User: A tryptophan on a strand near the end of the target stands out in this binding site. The target is a bacterial YwqK family antitoxin, and the design is a 79-residue minibinder.

Target: MKKVLILIVALSMISCGNNSKEIDLSLLENRSGTFYEKGMDKPFTGKVTAQYPDGQKMLESYWKDGKQEGKQIQYYKDGKPKIEGIFKDGKANGLIKVYDEFGKIIVQEEWRDGVKVKK

Starting design: NKLPEEEFLRRFEATWEAFNALDSSVEEEKLDELEEALEELRPSVPPDKAMWYEIMQFDIELFFRPVEVRRAREEEEQQ

Co-folded model of the target and the binder:
């Protein structure tokens, strides 16, 4: 029974809003289940990204008060989506899609509060 | 059972490299190996490696295992 999840990248999004802070994944720290930017005393709110060694985008994730919130996306090196998911309060909560390297959807599942819905 | 920092880093980097070498053709046994390695590392993961660690766990459980299962099923259906 999987309750909490590892970061899954979501697609529908995004509200870029406004003065969202954006940091590299290497600056994000887990402190007892709530994530912070290294050196800061407030839970992180904003966008987190990571890149492959050649600079191509690997991951894009959105955070609120130290928990994943909204869309999270992982990419293949060629820029195609690999995993897309929607999170709320640190838990998968919405549609998760997983793609193979050729763009074919191989998993599409609805999640609620960190648990697969249905079946 | 925490590992000394240098040993943790060496094993974590090796695990990260093996994880990044995975593709959609991966076999179940390799995934089991990586999850076991990750479980052994879990007590030693420092705050600034936590998200990297979780990405590996997540991708194995929600990406690579389903991909392996789907591939095996499709191969049976093509016979």
């Amino acid at each position: 029974m999987k309750k909490v999840l590892i970061l899954i990248v979501a697609l529908s999004m995004i509200s870029c809003g406004n003065n969202s802070k954006e940091i590299d994944l290497s600056l994000l720290e887990n402190r007892s289940g709530t994530f912070y930017e290294k050196g800061m005393d407030k839970p992180f709110t904003g966008k987190v990204t990571a890149q492959y060694p050649d600079g191509q985008k690997m991951l894009e994730s959105y955070w609120k008060d130290g928990k994943q919130e909204g869309k999270q996306i992982q990419y293949y090196k060629d820029g195609k989506p690999k995993i897309e998911g929607i999170f709320k309060d640190g838990k998968a909560n919405g549609l998760i899609k997983v793609y193979d390297e050729f763009g074919k959807i191989i998993v599409q599942e609805e999640w609620r509060d960190g648990v697969k819905v249905k079946k | 059972n925490k590992l000394p920092e240098e040993e943790f880093l060496r094993r974590f980097e090796a695990t990260w490299e093996a994880f990044n070498a995975l593709d959609s053709s991966v076999e179940e046994e390799k995934l089991d190996e990586l999850e076991e390695a990750l479980e052994e590392l879990r007590p030693s993961v420092p705050p600034d490696k936590a998200m990297w660690y979780e990405i590996m766990q997540f991708d194995i459980e929600l990406f690579f295992r389903p991909v392996e299962v789907r591939r095996a099923r499709e191969e049976e259906e093509q016979q």

How do they fit together?

Advisor: The structures and binding effects described here are all computed, and none is measured. That tryptophan, target W111, meets L62 on the binder's third helix, which lies across the target's strands. Binder loops add polar contacts with target N30, K38 and E101. Each trial makes a swap in the parent sequence, meaning the best design so far, and is judged against it.

User: What does E54M do in the binder's third helix?

Advisor: It gives a poorer predicted binder, so E54 stays. The glutamate only grazes target N30, yet with methionine the binder has no reliable placement. So faint a contact does not explain the loss.

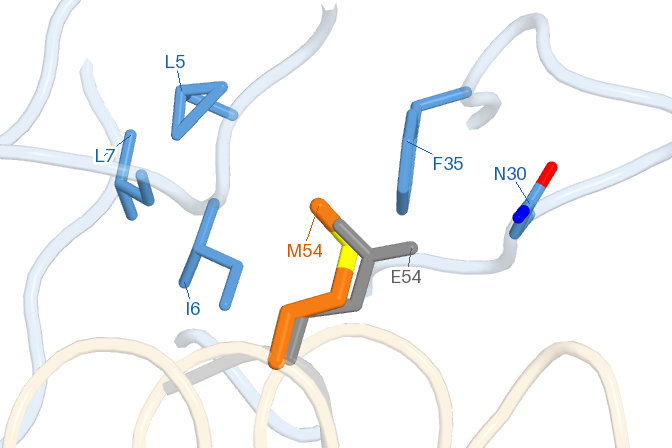
E54M is overlaid on the parent's pose near target N30 and F35, with the old side chain gray, the new one orange and target residues blue. Throughout, dashed lines are the polar contacts of just the one model drawn; only those that persist from model to model count as bonds in the text.

User: And L62F, further along that helix?

Advisor: This variant is also a poorer predicted binder and is set aside. Leucine rests against target W111, whereas phenylalanine leaves the binding arrangement uncertain. The ring may be too bulky here.

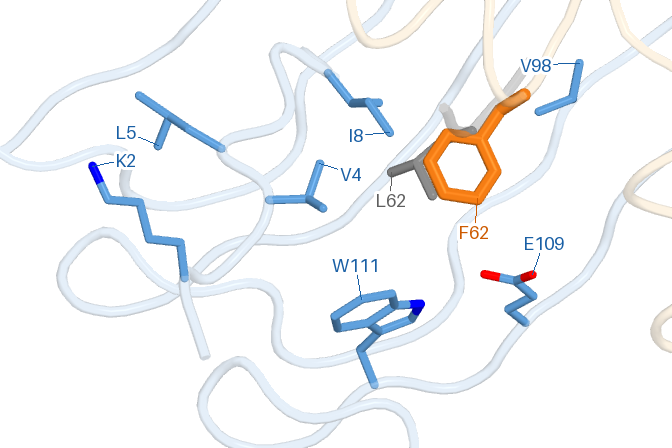
L62F is shown with target residues including V98, E109 and W111.

User: What about D48G, in the loop before that helix?

Advisor: Predicted binding is about the same, and the parent sequence keeps D48. Its salt bridge to target K38 gives way to a faint glycine contact with target L28, while binder F58 gains packing against target F87. The bridge may be dispensable, or the new packing may offset its loss.

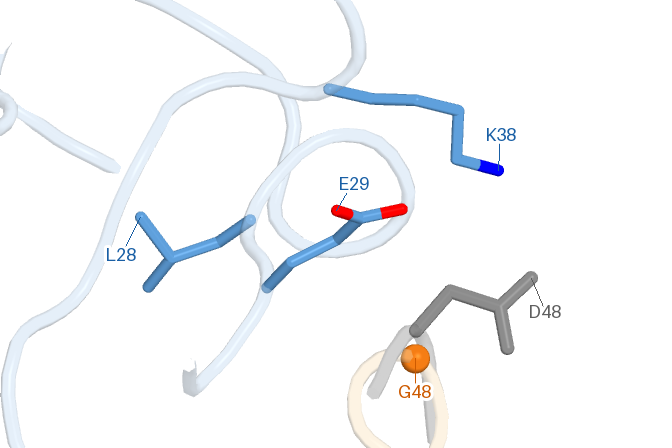
D48G is shown with target L28, E29 and K38.

User: How does F19V fare in the first helix?

Advisor: It makes a better predicted binder and becomes the parent sequence. F19 has no consistent target contact and valine only brushes target K82, but the binder shifts. Binder N20 now meets target M58, and binder N20 and L22 form backbone hydrogen bonds to K82. Binder P47 and W52 lose packing against target E29 and M58 respectively, and binder D59 loses its salt bridge to K82. The benefit probably comes from this repositioning.

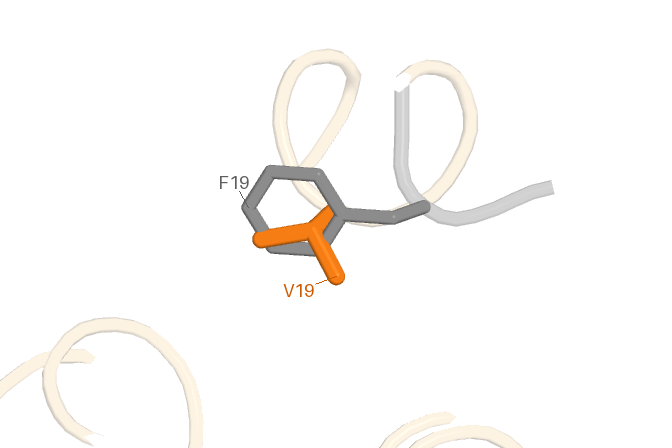
F19V is shown with no target residue near enough to draw.

User: What happens with W16K, also in the first helix?

Advisor: The result is a far poorer predicted binder, so W16 remains. Tryptophan lies against target M58, while the lysine variant has no dependable pose. A flexible, charged side chain is probably a poor cover for that nonpolar surface.

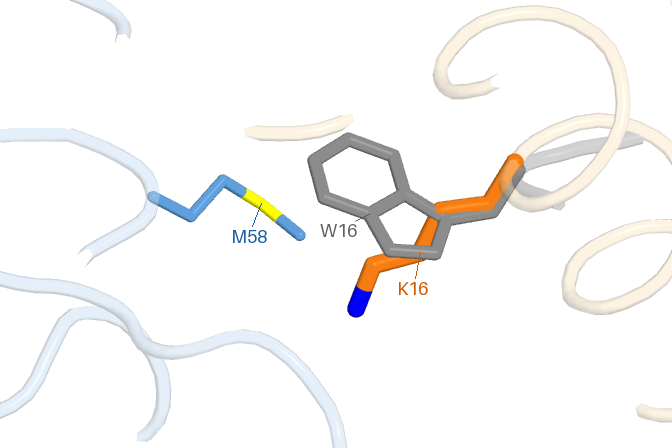
W16K is overlaid on the parent's pose beside target M58.

User: And P66K, in the third helix?

Advisor: That is a much poorer predicted binder too, and it is dropped. Proline touches target V107, but with lysine the complex cannot be modelled with confidence. Placing a charge against this hydrophobic strand is a likely cost.

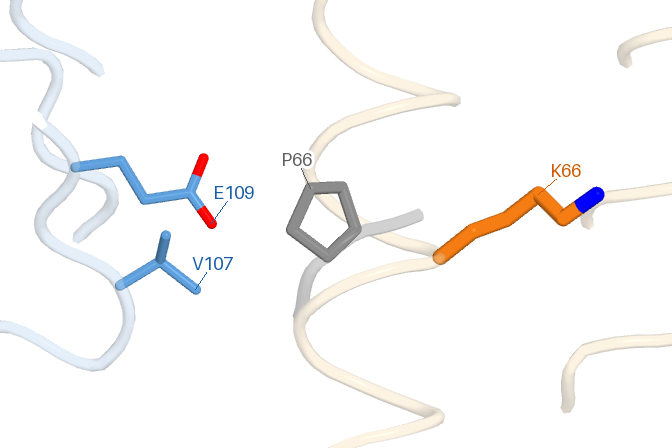
P66K is overlaid on the parent's pose near target V107 and E109.

User: What does A50E do, early in the third helix?

Advisor: It yields a better predicted binder and is carried forward. Alanine simply rests against target N30, while glutamate keeps that contact and adds a hydrogen bond, a plausible source of the gain. Binder I55 also picks up packing against target L59.

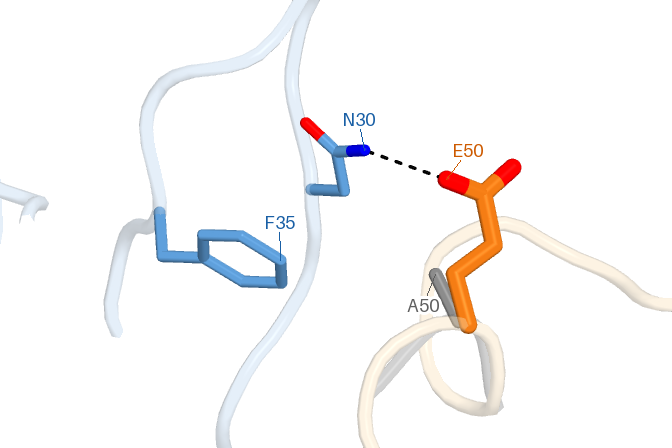
A50E is shown with target N30 and F35.

User: How about nearby W52L?

Advisor: Leucine makes this a poorer predicted binder, so W52 is retained. Tryptophan spans target L25 and S26, whereas leucine reaches only L25. The broad ring seems to cover this helical patch more fully.

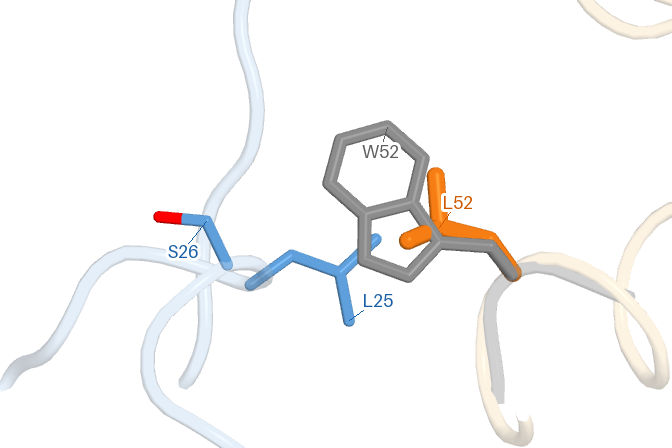
W52L is shown with target L25 and S26.

User: And D23G, in the loop after the first helix?

Advisor: This is a far better predicted binder and the new parent sequence. Aspartate presses against target E101, bringing negative charges together, while glycine hardly touches it. Relief of that repulsion probably helps. Packing also rearranges: binder F58 gains target I96, and binder D59 and L62 gain target I83, while binder F63 loses both of those partners and binder F64 loses target K82.

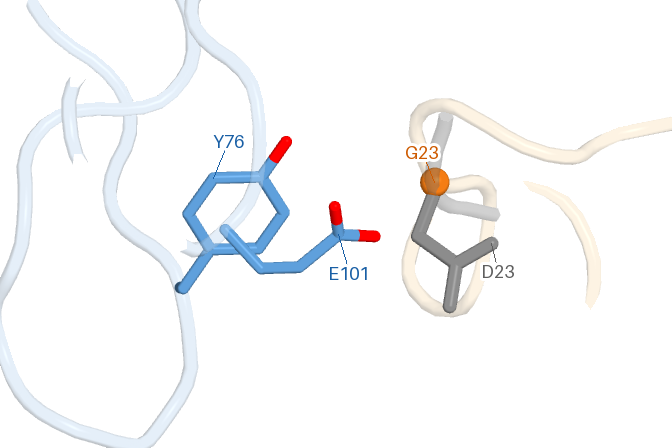
D23G is shown with target Y76 and E101.

User: What comes of P66V?

Advisor: A better predicted binder results, and valine joins the parent sequence. Proline here contacts target I106 and V107, while valine sits against target V98 and I106. A compact hydrophobic side chain appears to suit this patch, as lysine does not, and replacing proline may also steady the helix.

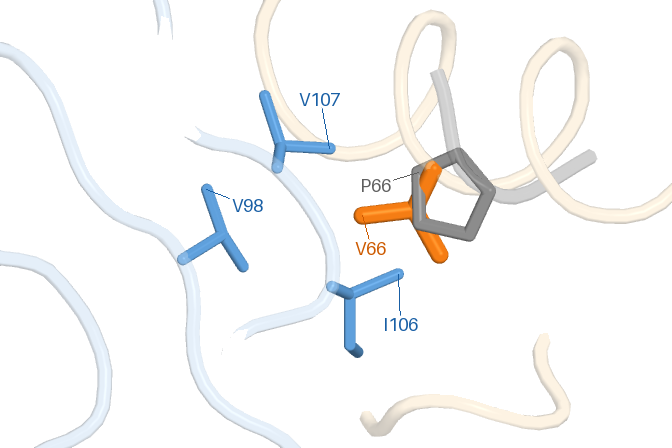
P66V is shown with target V98, I106 and V107.

User: What about R65M, next door?

Advisor: The variant is a far poorer predicted binder, so R65 stays. Arginine lies along target V107 and E109 and forms a salt bridge with E109, despite the like charge of target K116 nearby. Methionine leaves no trustworthy pose, suggesting that nonpolar packing alone is insufficient here.

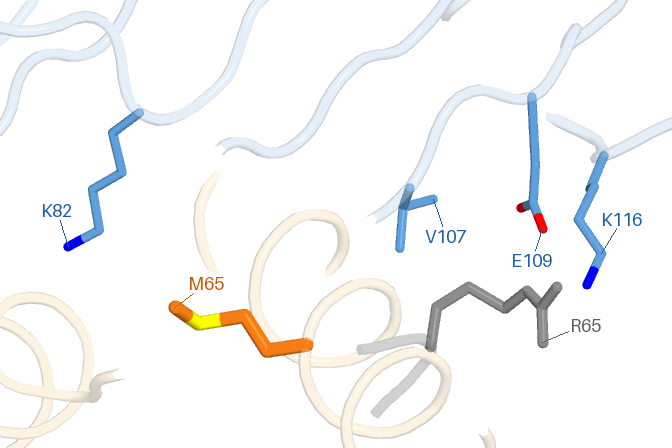
R65M is overlaid on the parent's pose with target K82, V107, E109 and K116.

User: How does E50P compare?

Advisor: It is a much poorer predicted binder, and E50 is kept. Proline still touches target N30 but lacks glutamate's hydrogen bond. Binder P47 also loses its backbone hydrogen bond to N30, and binder D48 loses its packing and salt bridge with target K38. Proline may distort the junction of loop and helix.

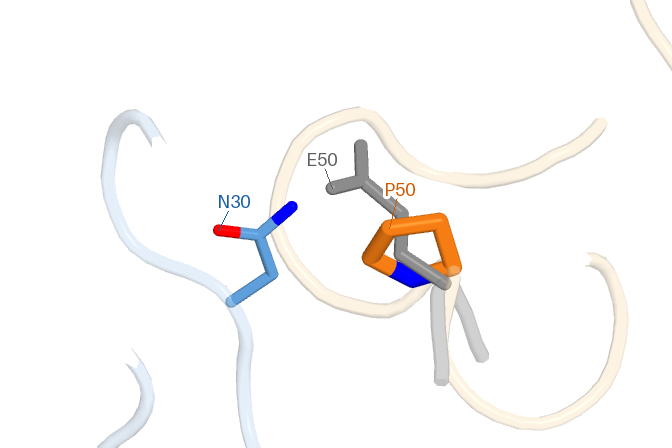
E50P is shown beside target N30.

User: And N20T, in the first helix?

Advisor: It is a comparable predicted binder, leaving the parent sequence unchanged. Both residues contact target M58 and make a backbone hydrogen bond to target K82, which may explain the tolerance. Binder W16 loses contact with target L25 at little apparent cost.

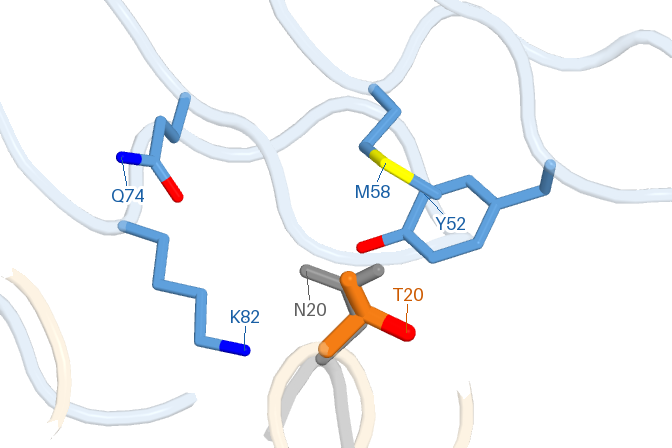
N20T is shown with target Y52, M58, Q74 and K82.

User: What does I55L do in the third helix?

Advisor: It produces a far poorer predicted binder and is not kept. Isoleucine nestles against target L25 and L59, while the leucine variant cannot be placed reliably. The two side chains are equal in size, so the position of the branch probably matters.

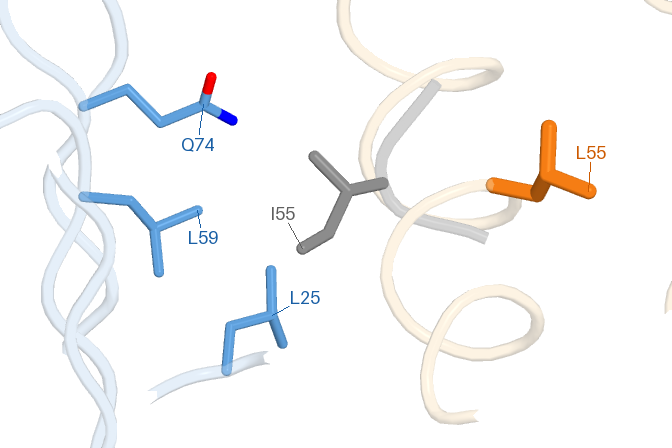
I55L is overlaid on the parent's pose with target L25, L59 and Q74.

User: What about the charge reversal R65E?

Advisor: Predicted binding is essentially unchanged, so arginine remains. Glutamate keeps the contact with target V107 but forms its salt bridge with target K116, and target E109 becomes the like-charged neighbor. Binder V69 also gains contact with target I106. Taken with the methionine trial, this suggests the position needs a charge, and either sign finds a partner.

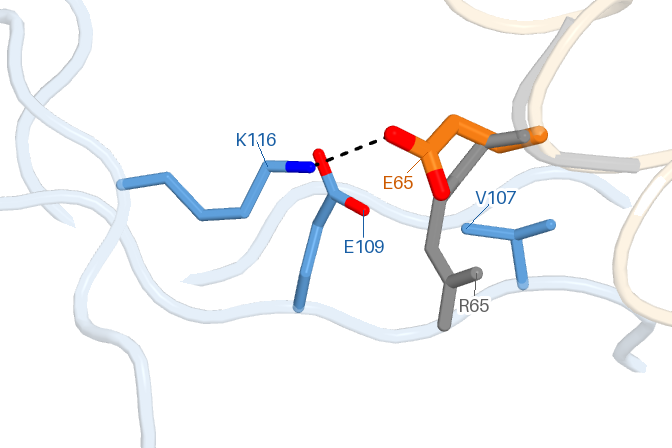
R65E is shown with target V107, E109 and K116.

User: How does L62I turn out?

Advisor: Isoleucine gives a much poorer predicted binder, so L62 stays. Leucine now reaches target I83, I96 and V98, but isoleucine misses I96. Binder W16, D48 and F58 also lose packing against target L25, K38 and I96 respectively, although binder N20 gains target Y52. Since phenylalanine also fares worse, leucine's particular shape seems to matter.

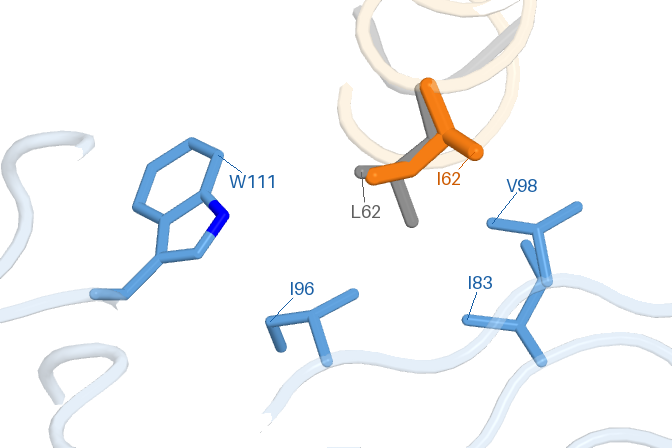
L62I is shown with target I83, I96, V98 and W111.

User: And D59L, a helical turn earlier?

Advisor: That swap makes a far poorer predicted binder and is discarded. Aspartate hydrogen-bonds to target Q74 and touches target I83. Leucine touches both but cannot make the bond, and binder I55 loses target L59. The glutamine probably needs a polar partner.

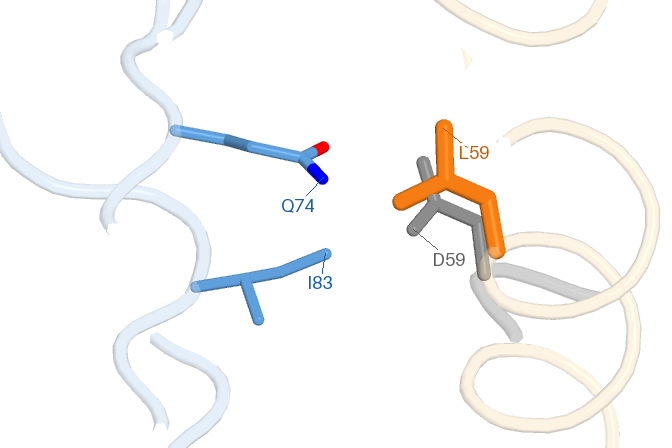
D59L is shown with target Q74 and I83.

User: Which design ranks highest overall?

Advisor: The one carrying F19V, D23G, A50E and P66V. It is a far better predicted binder than the start, with a confidently modelled interface.

Final design: NKLPEEEFLRRFEATWEAVNALGSSVEEEKLDELEEALEELRPSVPPDKEMWYEIMQFDIELFFRVVEVRRAREEEEQQ

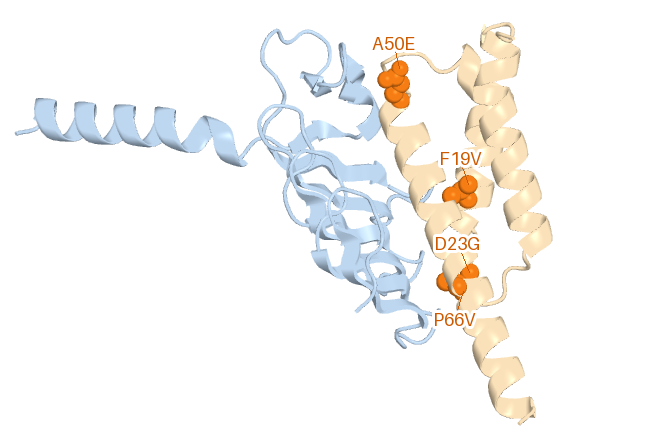
The whole final complex shows the target in pale blue and the binder in pale orange, with side chains that differ from the start as orange spheres.

User: So what does this target want from a binder?

Advisor: The predictions favor a helix with a closely fitted hydrophobic face. Binder M51, W52 and I55 cover the region around target L25, while binder F58, L62 and V66 cover the strand surface around target I96, V98 and I106. Shape appears to count: tryptophan is preferred at 52, isoleucine at 55, leucine at 62 and valine at 66. In the first helix, W16 covers target M58, and valine is favored over phenylalanine at 19.

They also favor matched polar groups: binder E50 for target N30, binder D59 for target Q74, and either charge at 65. Glycine at 23 avoids an acid beside target E101, and E54 is worth keeping for unclear reasons. Binder positions 20 and 48 tolerate threonine and glycine respectively. The predicted liabilities are lysine at 16 or 66, proline at 50, and nonpolar replacements at 54, 59 or 65.